# Side-chain swaps in a nanobody against a Bacteroidota N-acetyltransferase

We start with a nanobody that lies across the strands of an N-acetyltransferase from Bacteroidota and reaches toward its C-terminal tail. All structures and binding effects here come from computation, not from laboratory measurement.

The target: MEIEITNNKQNGQFEYRTDEHLAYLAYRMRKKTMFFMHTKVPDELAGQGIASALASTALNYAKEKKYQIAVMCPFVSGYVEKHPEWHELYDDEYHEHFRKPRRP

The starting nanobody: QVQLVESGGGSVQAGGSLRLSCAASGVTLSIFLMGWFRQAPGKQREFVAAINWEGGNTYYADSVKGRFTITRDNAKNTMYLQMDSLKPEDTAVYYCNALLDGYGHELYDYWGQGTQVTVSS

Structure prediction before any mutation:
């Protein structure tokens, strides 16, 4: 199945949109660093690889634009742990500190 | 205009504690993230801790994990850094940082002037 992801710059999010549902990966820009905030995939779209497609599309976009990344999103954090080549994009100031959420 | 005012710095013996505060005023945009950075003499500024303002998620540098706790009071636009089990290597000027969510979802940086923390053996 081809999963088409679009970059909605007006809302600061990568999206997968159907007639009835929206999955997204929200981001914010700080200079040349893309902050990945959170991923939302509705239950109706679960299990289709959409969250991974959002993450890979966003990371490739950041690489193509020569952006650094700051990963605050738990899903994307798990994704880059499995694909450590993305660690070279980490922001100079915020790198490593966002790799995994702190447990209470 | 946005102002960040740090307080709570000072001198303490190793093993002691300090509590830093940073109050934000003049804020007309939503606060996205607030954080603490520090700079020791002759070193580059380094990240210490941050808190996502609305959700309250916290993030820490490895060197301070388990010793420092960042919190916030949204009603007062103030964040805090509780620093326990302080070590001489924690000696630095501590800077408050705020990222505000601006037009086009661009984050705007603001910085405090810094507060000195000195930990003696």

Numbering runs sequentially along each chain, not by an antibody scheme. In CDR3, the binder's His105 and Leu107 hydrogen-bond, backbone to backbone, with target Met29, while its Asp101 and Asp109 form salt bridges to target Arg28 and Arg30. The binder's Phe32 and Tyr59 rest against target Met72, and its framework Phe37 and Phe47 cover target Tyr94. This is our first working design.

## Thr55, Thr57, Ala105 and Lys106

We put threonine in place of both Gly55 and Asn57, alanine in place of His105 and lysine in place of Glu106. Predicted affinity improves, and this becomes the working design.

Alanine gives up histidine's contacts with target Gln10, Asn11, Gly12 and Arg28 but keeps the backbone bond to Met29. In CDR2, the binder's Thr57 now meets target Pro101, as does its Tyr59, and its Thr58 hydrogen-bonds to the backbone of target Arg102. Thr55 and Lys106 only graze the target. A better hold on the tail may explain the gain, though no swap is isolated.

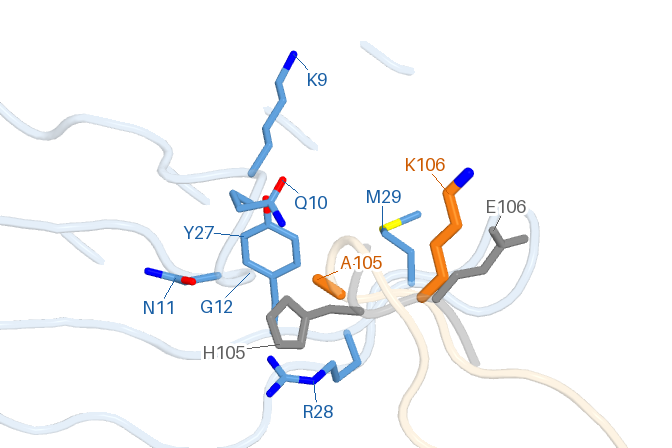
Alanine in place of His105 and lysine in place of Glu106 near target Gln10, Arg28 and Met29, with old side chains gray, new ones orange and target residues blue. In every panel, a dashed line is a polar contact in that particular model; some don't hold up in repeat predictions, and the text doesn't count them.

## Ser105

The binder bearing serine in place of Ala105 is predicted to stick less well than the working design. The bond to target Met29 survives, but the binder's Thr58 loses a hydrogen bond to target Arg102. Perhaps the new hydroxyl sheds water without finding a partner. We keep alanine.

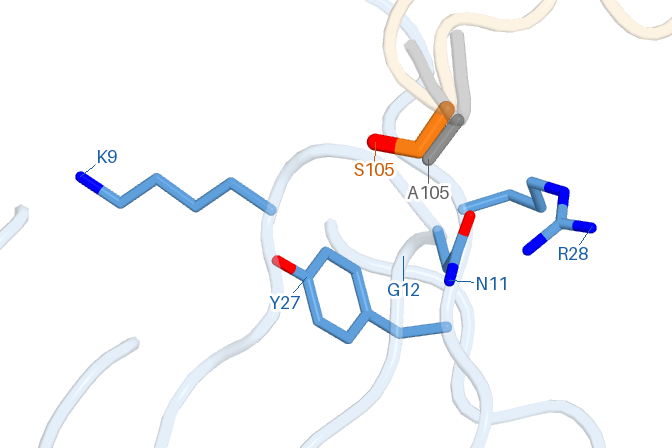
Serine in place of Ala105, beside target Asn11, Gly12 and Tyr27.

## Trp32, Ser59, Phe99 and Gln101

Next come tryptophan in place of Phe32, serine in place of Tyr59, phenylalanine in place of Leu99 and glutamine in place of Asp101. The predicted outcome is a far looser binder.

No reliable pose emerges, so we can only reason from the old contacts. Serine removes the ring that lay against target Met72, His97, Phe98 and Pro101, glutamine removes the charge facing Arg28, and the larger aromatics may crowd Phe35.

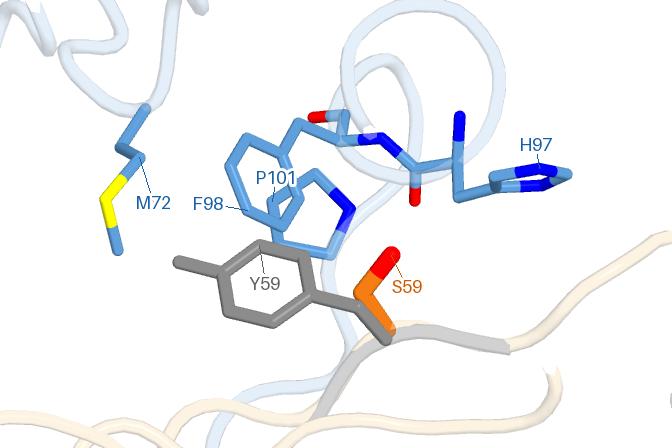
Serine in place of Tyr59, with the variant laid onto the earlier pose beside target Met72, His97, Phe98 and Pro101.

## Met33 and Glu101

With methionine in place of Leu33 and glutamate in place of Asp101, computed affinity holds about level. Methionine settles against target Met72 and Phe98, which leucine only brushed, and glutamate preserves the salt bridge to Arg28. However, the binder's Thr58 lets go of target Arg102, possibly cancelling any gain. Neither swap is kept.

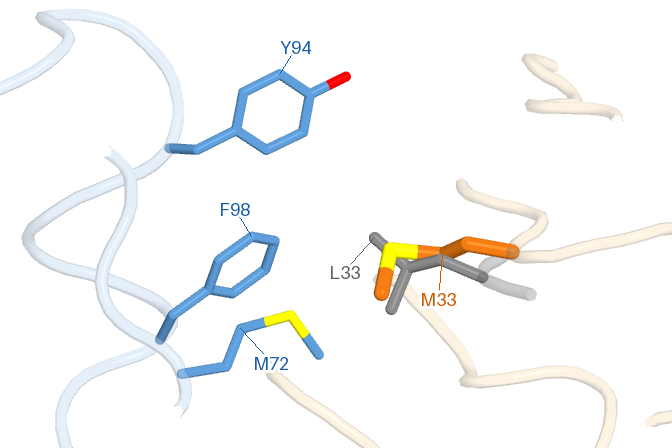
Methionine in place of Leu33, near target Met72, Tyr94 and Phe98.

## Leu56, Asp59, Val105 and Gly109

We try leucine in place of Gly56, aspartate in place of Tyr59, valine in place of Ala105 and glycine in place of Asp109. Predicted affinity worsens sharply, and the pose is uncertain. Aspartate brings a charge to a largely nonpolar patch, and glycine cannot bridge to target Arg30. Either could contribute.

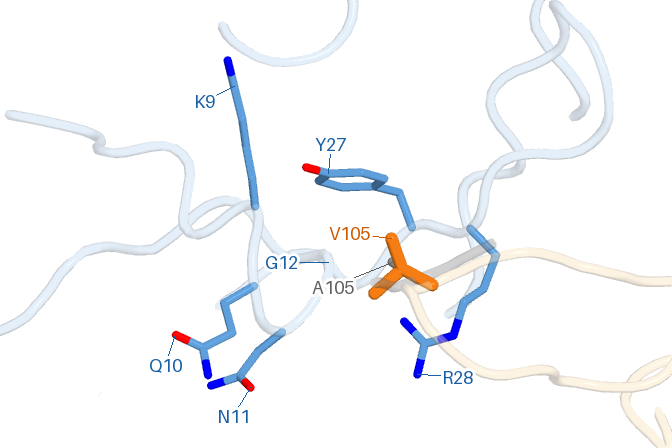
Valine in place of Ala105, with target Asn11, Gly12 and Tyr27.

## Met58

The binder bearing methionine in place of Thr58 is predicted to stick better, and becomes the working design. It trades threonine's side-chain hydrogen bond for packing against target Arg102, while the backbones stay bonded. Arginine has a nonpolar stalk beneath its charged tip, which plausibly suits a long, flexible methionine.

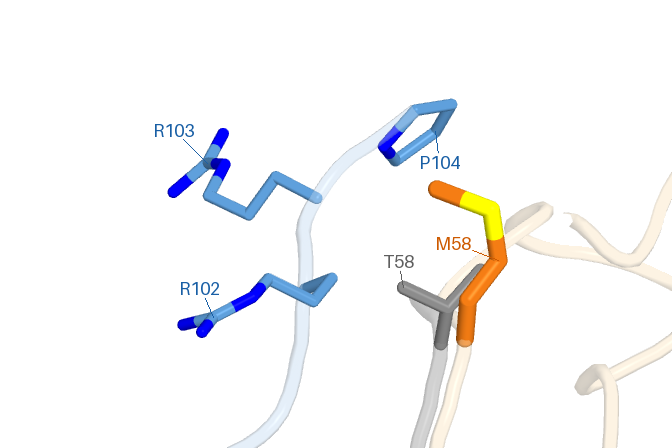
Methionine in place of Thr58, alongside target Arg102, Arg103 and Pro104.

## Asn57 and Thr58

Now we put asparagine in place of Thr57 and threonine in place of Met58. The result is likely a looser binder than the working design. These are the starting residues, and neither keeps steady contact with target Pro101 or Arg102. That supports the idea that holding the tail matters, so Thr57 and Met58 stay.

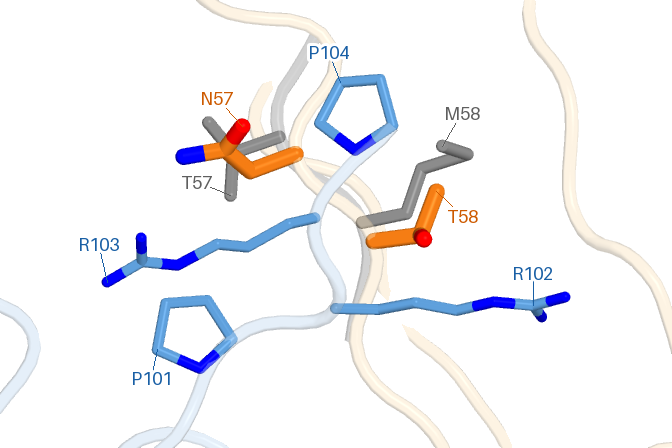
Threonine in place of Met58 and asparagine in place of Thr57, by target Pro101 and Arg102.

## Arg56 and Phe107

With arginine in place of Gly56 and phenylalanine in place of Leu107, expected affinity hardly moves. Arginine reaches target Pro104. Phenylalanine keeps the backbone bond to Met29 and extends to Met37, but the binder's Phe32 loses target Phe35. Packing seems to be redistributed, and we keep neither swap.

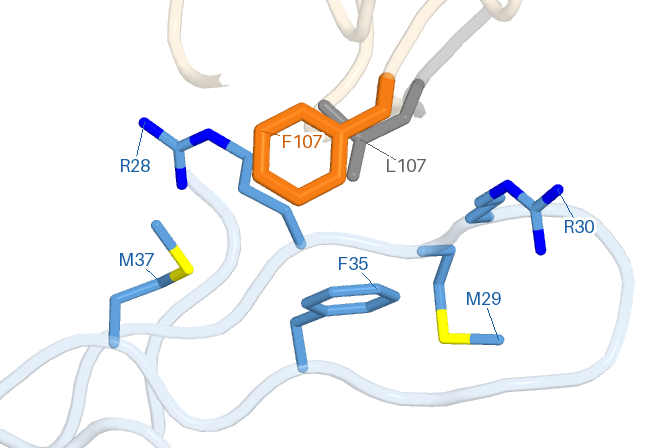
Phenylalanine in place of Leu107, against target Arg28, Arg30, Phe35 and Met37.

## Met52, Asn57, Thr58 and His105

Here we have methionine in place of Asn52, asparagine in place of Thr57, threonine in place of Met58 and histidine in place of Ala105. Predicted affinity falls a long way.

Histidine recovers its starting contacts around target Gln10 and Arg28, and Met52 rests on target Met72. Yet positions 57 and 58 again lose their packing on the tail. Added contacts do not guarantee a better design, and they leave the size of this drop unexplained.

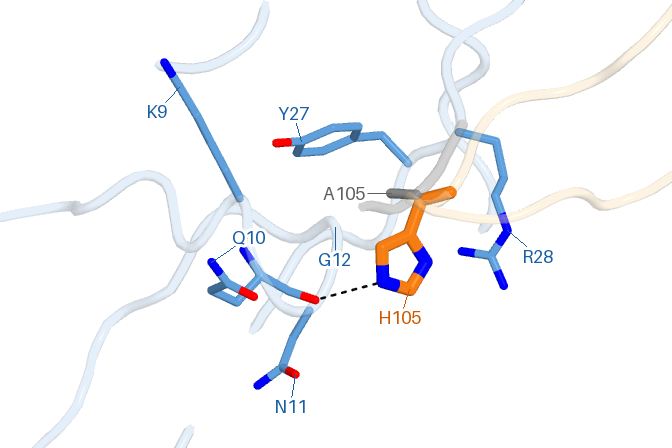
Histidine in place of Ala105, near target Gln10, Asn11, Gly12 and Arg28.

## His32, Phe59, Pro105 and Gly107

The binder bearing histidine in place of Phe32, phenylalanine in place of Tyr59, proline in place of Ala105 and glycine in place of Leu107 is predicted to stick far less well.

The pose shifts. Histidine bonds to target Arg28 but leaves the nonpolar Phe35, Met37 and Met72. Proline touches target Tyr27, while glycine forfeits all of leucine's packing. Phe59 misses target His97, Phe98 and Pro101, and Met58 comes off target Arg102. The backbone bonds to Met29 persist, apparently insufficient on their own.

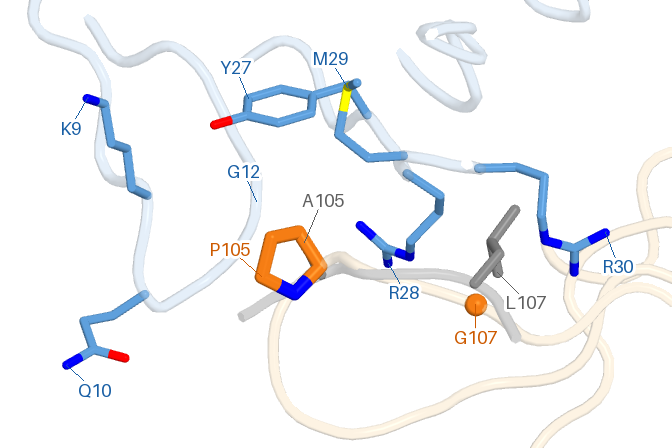
Proline in place of Ala105 and glycine in place of Leu107, along target Tyr27 through Arg30.

## Leu52

Leucine in place of Asn52 gives a binder likely on par with the working design. It sits against target Met72, which asparagine only skimmed. The nonpolar pairing is reasonable but brings no clear predicted benefit, so asparagine stays.

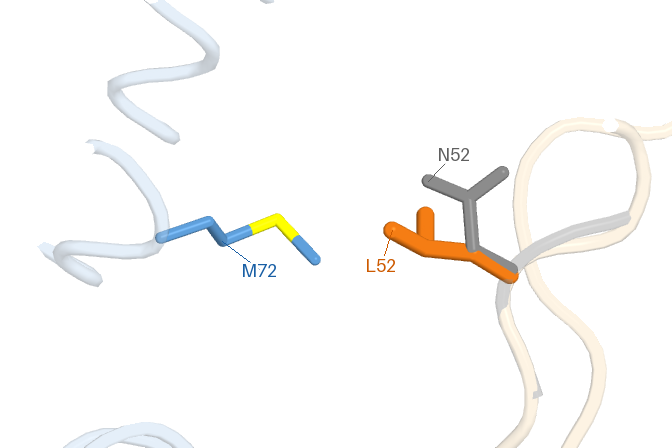
Leucine in place of Asn52, next to target Met72.

## Ser29 and Arg109

As a result of serine in place of Leu29 and arginine in place of Asp109, predicted affinity increases. This is the new working design.

Aspartate paired with target Arg30, so reversing the charge might seem risky. But arginine lies along Arg30, despite their like charges, and reaches a salt bridge with Glu93 and a hydrogen bond with Tyr94. The binder's Arg45 gives up that same Glu93, while its Leu33 gains target Tyr94. Position 29 has no steady contact before or after, making arginine the likelier cause, though serine could act indirectly.

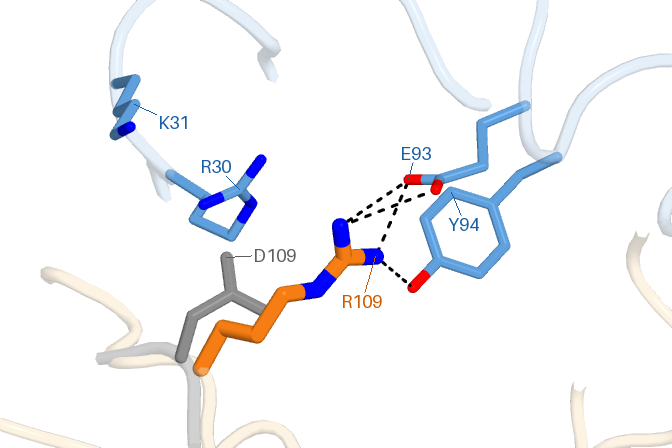
Arginine in place of Asp109, among target Arg30, Glu93 and Tyr94.

## Pro101

We put proline in place of Asp101. Predicted affinity worsens greatly. The salt bridge to target Arg28 disappears, and the binder's Phe32 loses Arg28 too. This suggests the acid anchors this pose, although proline may also distort CDR3.

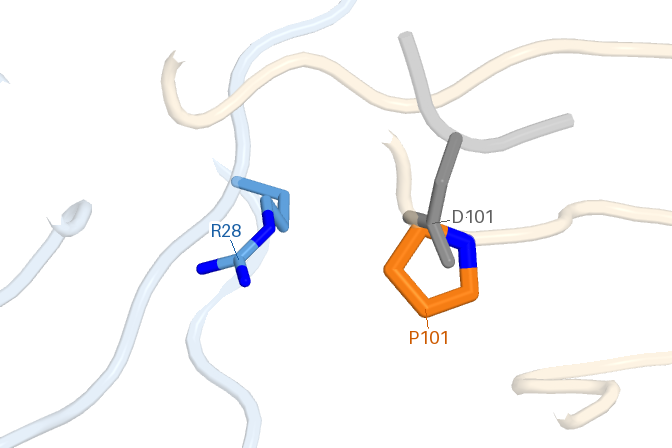
Proline in place of Asp101, opposite target Arg28.

## Leu32, Arg33, Ser101 and Asp109

The binder bearing leucine in place of Phe32, arginine in place of Leu33, serine in place of Asp101 and aspartate in place of Arg109 is predicted to stick about as well as the working design.

It sits differently, however. Leu32 and Ser101 make little or no contact, Arg33 bonds to the backbone of target Met72, and Asp109 runs along target His95 through Phe98. This says little about what the earlier pose tolerates, and we keep the working design.

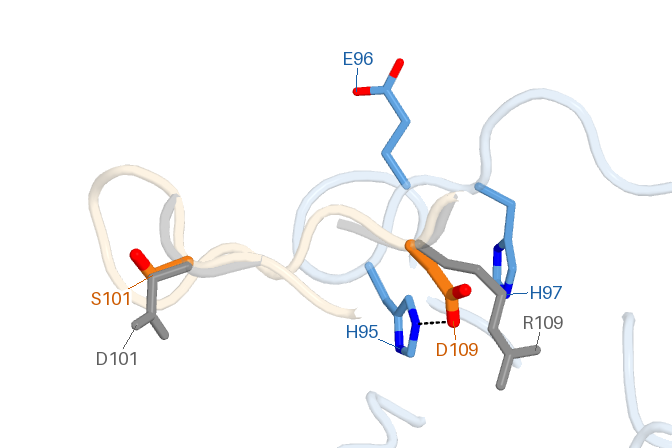
Aspartate in place of Arg109 and serine in place of Asp101, with the old binder laid onto the new pose near target His95, Glu96 and His97.

## Ile33, Phe56, His57 and Thr59

Take isoleucine in place of Leu33, phenylalanine in place of Gly56, histidine in place of Thr57 and threonine in place of Tyr59. This binder is likely far looser.

The pose slips, and isoleucine meets target Met72 instead of Tyr94. Phe56 and His57 find no steady partner, Thr59 only grazes target Phe98, and Met58 releases target Arg102. Losing this hold on the tail is a plausible cause.

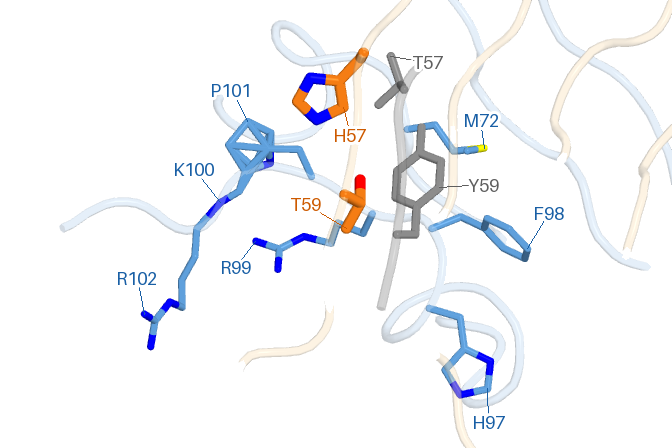
Threonine in place of Tyr59 and histidine in place of Thr57, near target Met72, Phe98 and Pro101.

## Tyr32, Tyr33, Lys59 and Leu105

With tyrosine in place of both Phe32 and Leu33, lysine in place of Tyr59 and leucine in place of Ala105, predicted affinity decreases steeply. There is no dependable pose to inspect. Lysine replaces the ring that spanned target Met72 and Phe98, and the other swaps add bulk, but we cannot separate their effects.

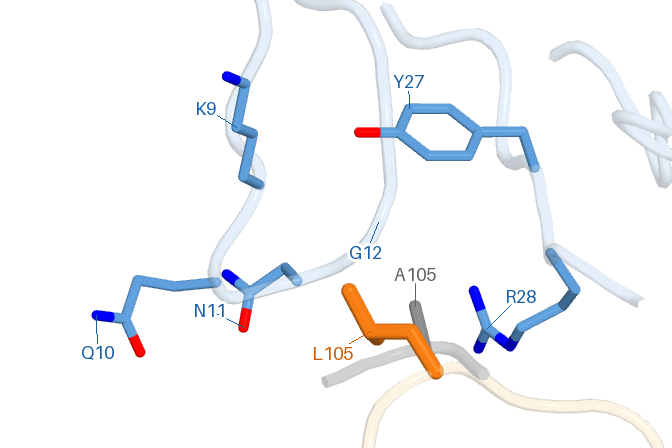
Leucine in place of Ala105, with target Asn11, Gly12 and Tyr27.

## What this target wants

The best design carries Ser29, Thr55, Thr57, Met58, Ala105, Lys106 and Arg109. It is predicted to bind far better than the start, with a confidently modelled interface.

Its sequence: QVQLVESGGGSVQAGGSLRLSCAASGVTSSIFLMGWFRQAPGKQREFVAAINWETGTMYYADSVKGRFTITRDNAKNTMYLQMDSLKPEDTAVYYCNALLDGYGAKLYRYWGQGTQVTVSS

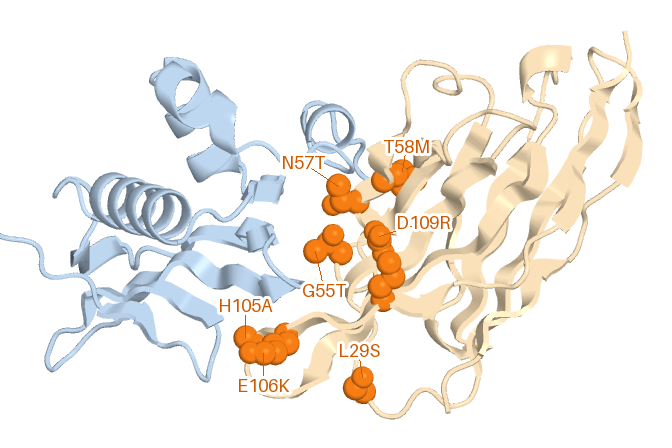
The final complex, with the target pale blue, the binder pale orange and side chains that differ from the start as orange spheres.

Along the target's strands, the predictions favor a CDR3 backbone paired with Met29, a small alanine at binder position 105, a sizeable nonpolar residue at 107 and an acid at 101 facing Arg28. They favor arginine at 109, reaching target Glu93 and Tyr94, and retain the binder's Phe32, Phe37 and Phe47 as aromatic packing.

At the tail, they favor the binder's Thr57 on target Pro101, Met58 along target Arg102, and Tyr59 spanning target Met72, His97, Phe98 and Pro101. Every variant replacing Tyr59 fares far worse, though always with other swaps present.

The predictions argue against serine at 105, proline at 101 and changes that pull CDR2 off the tail, and they show little reward for extra packing at 52.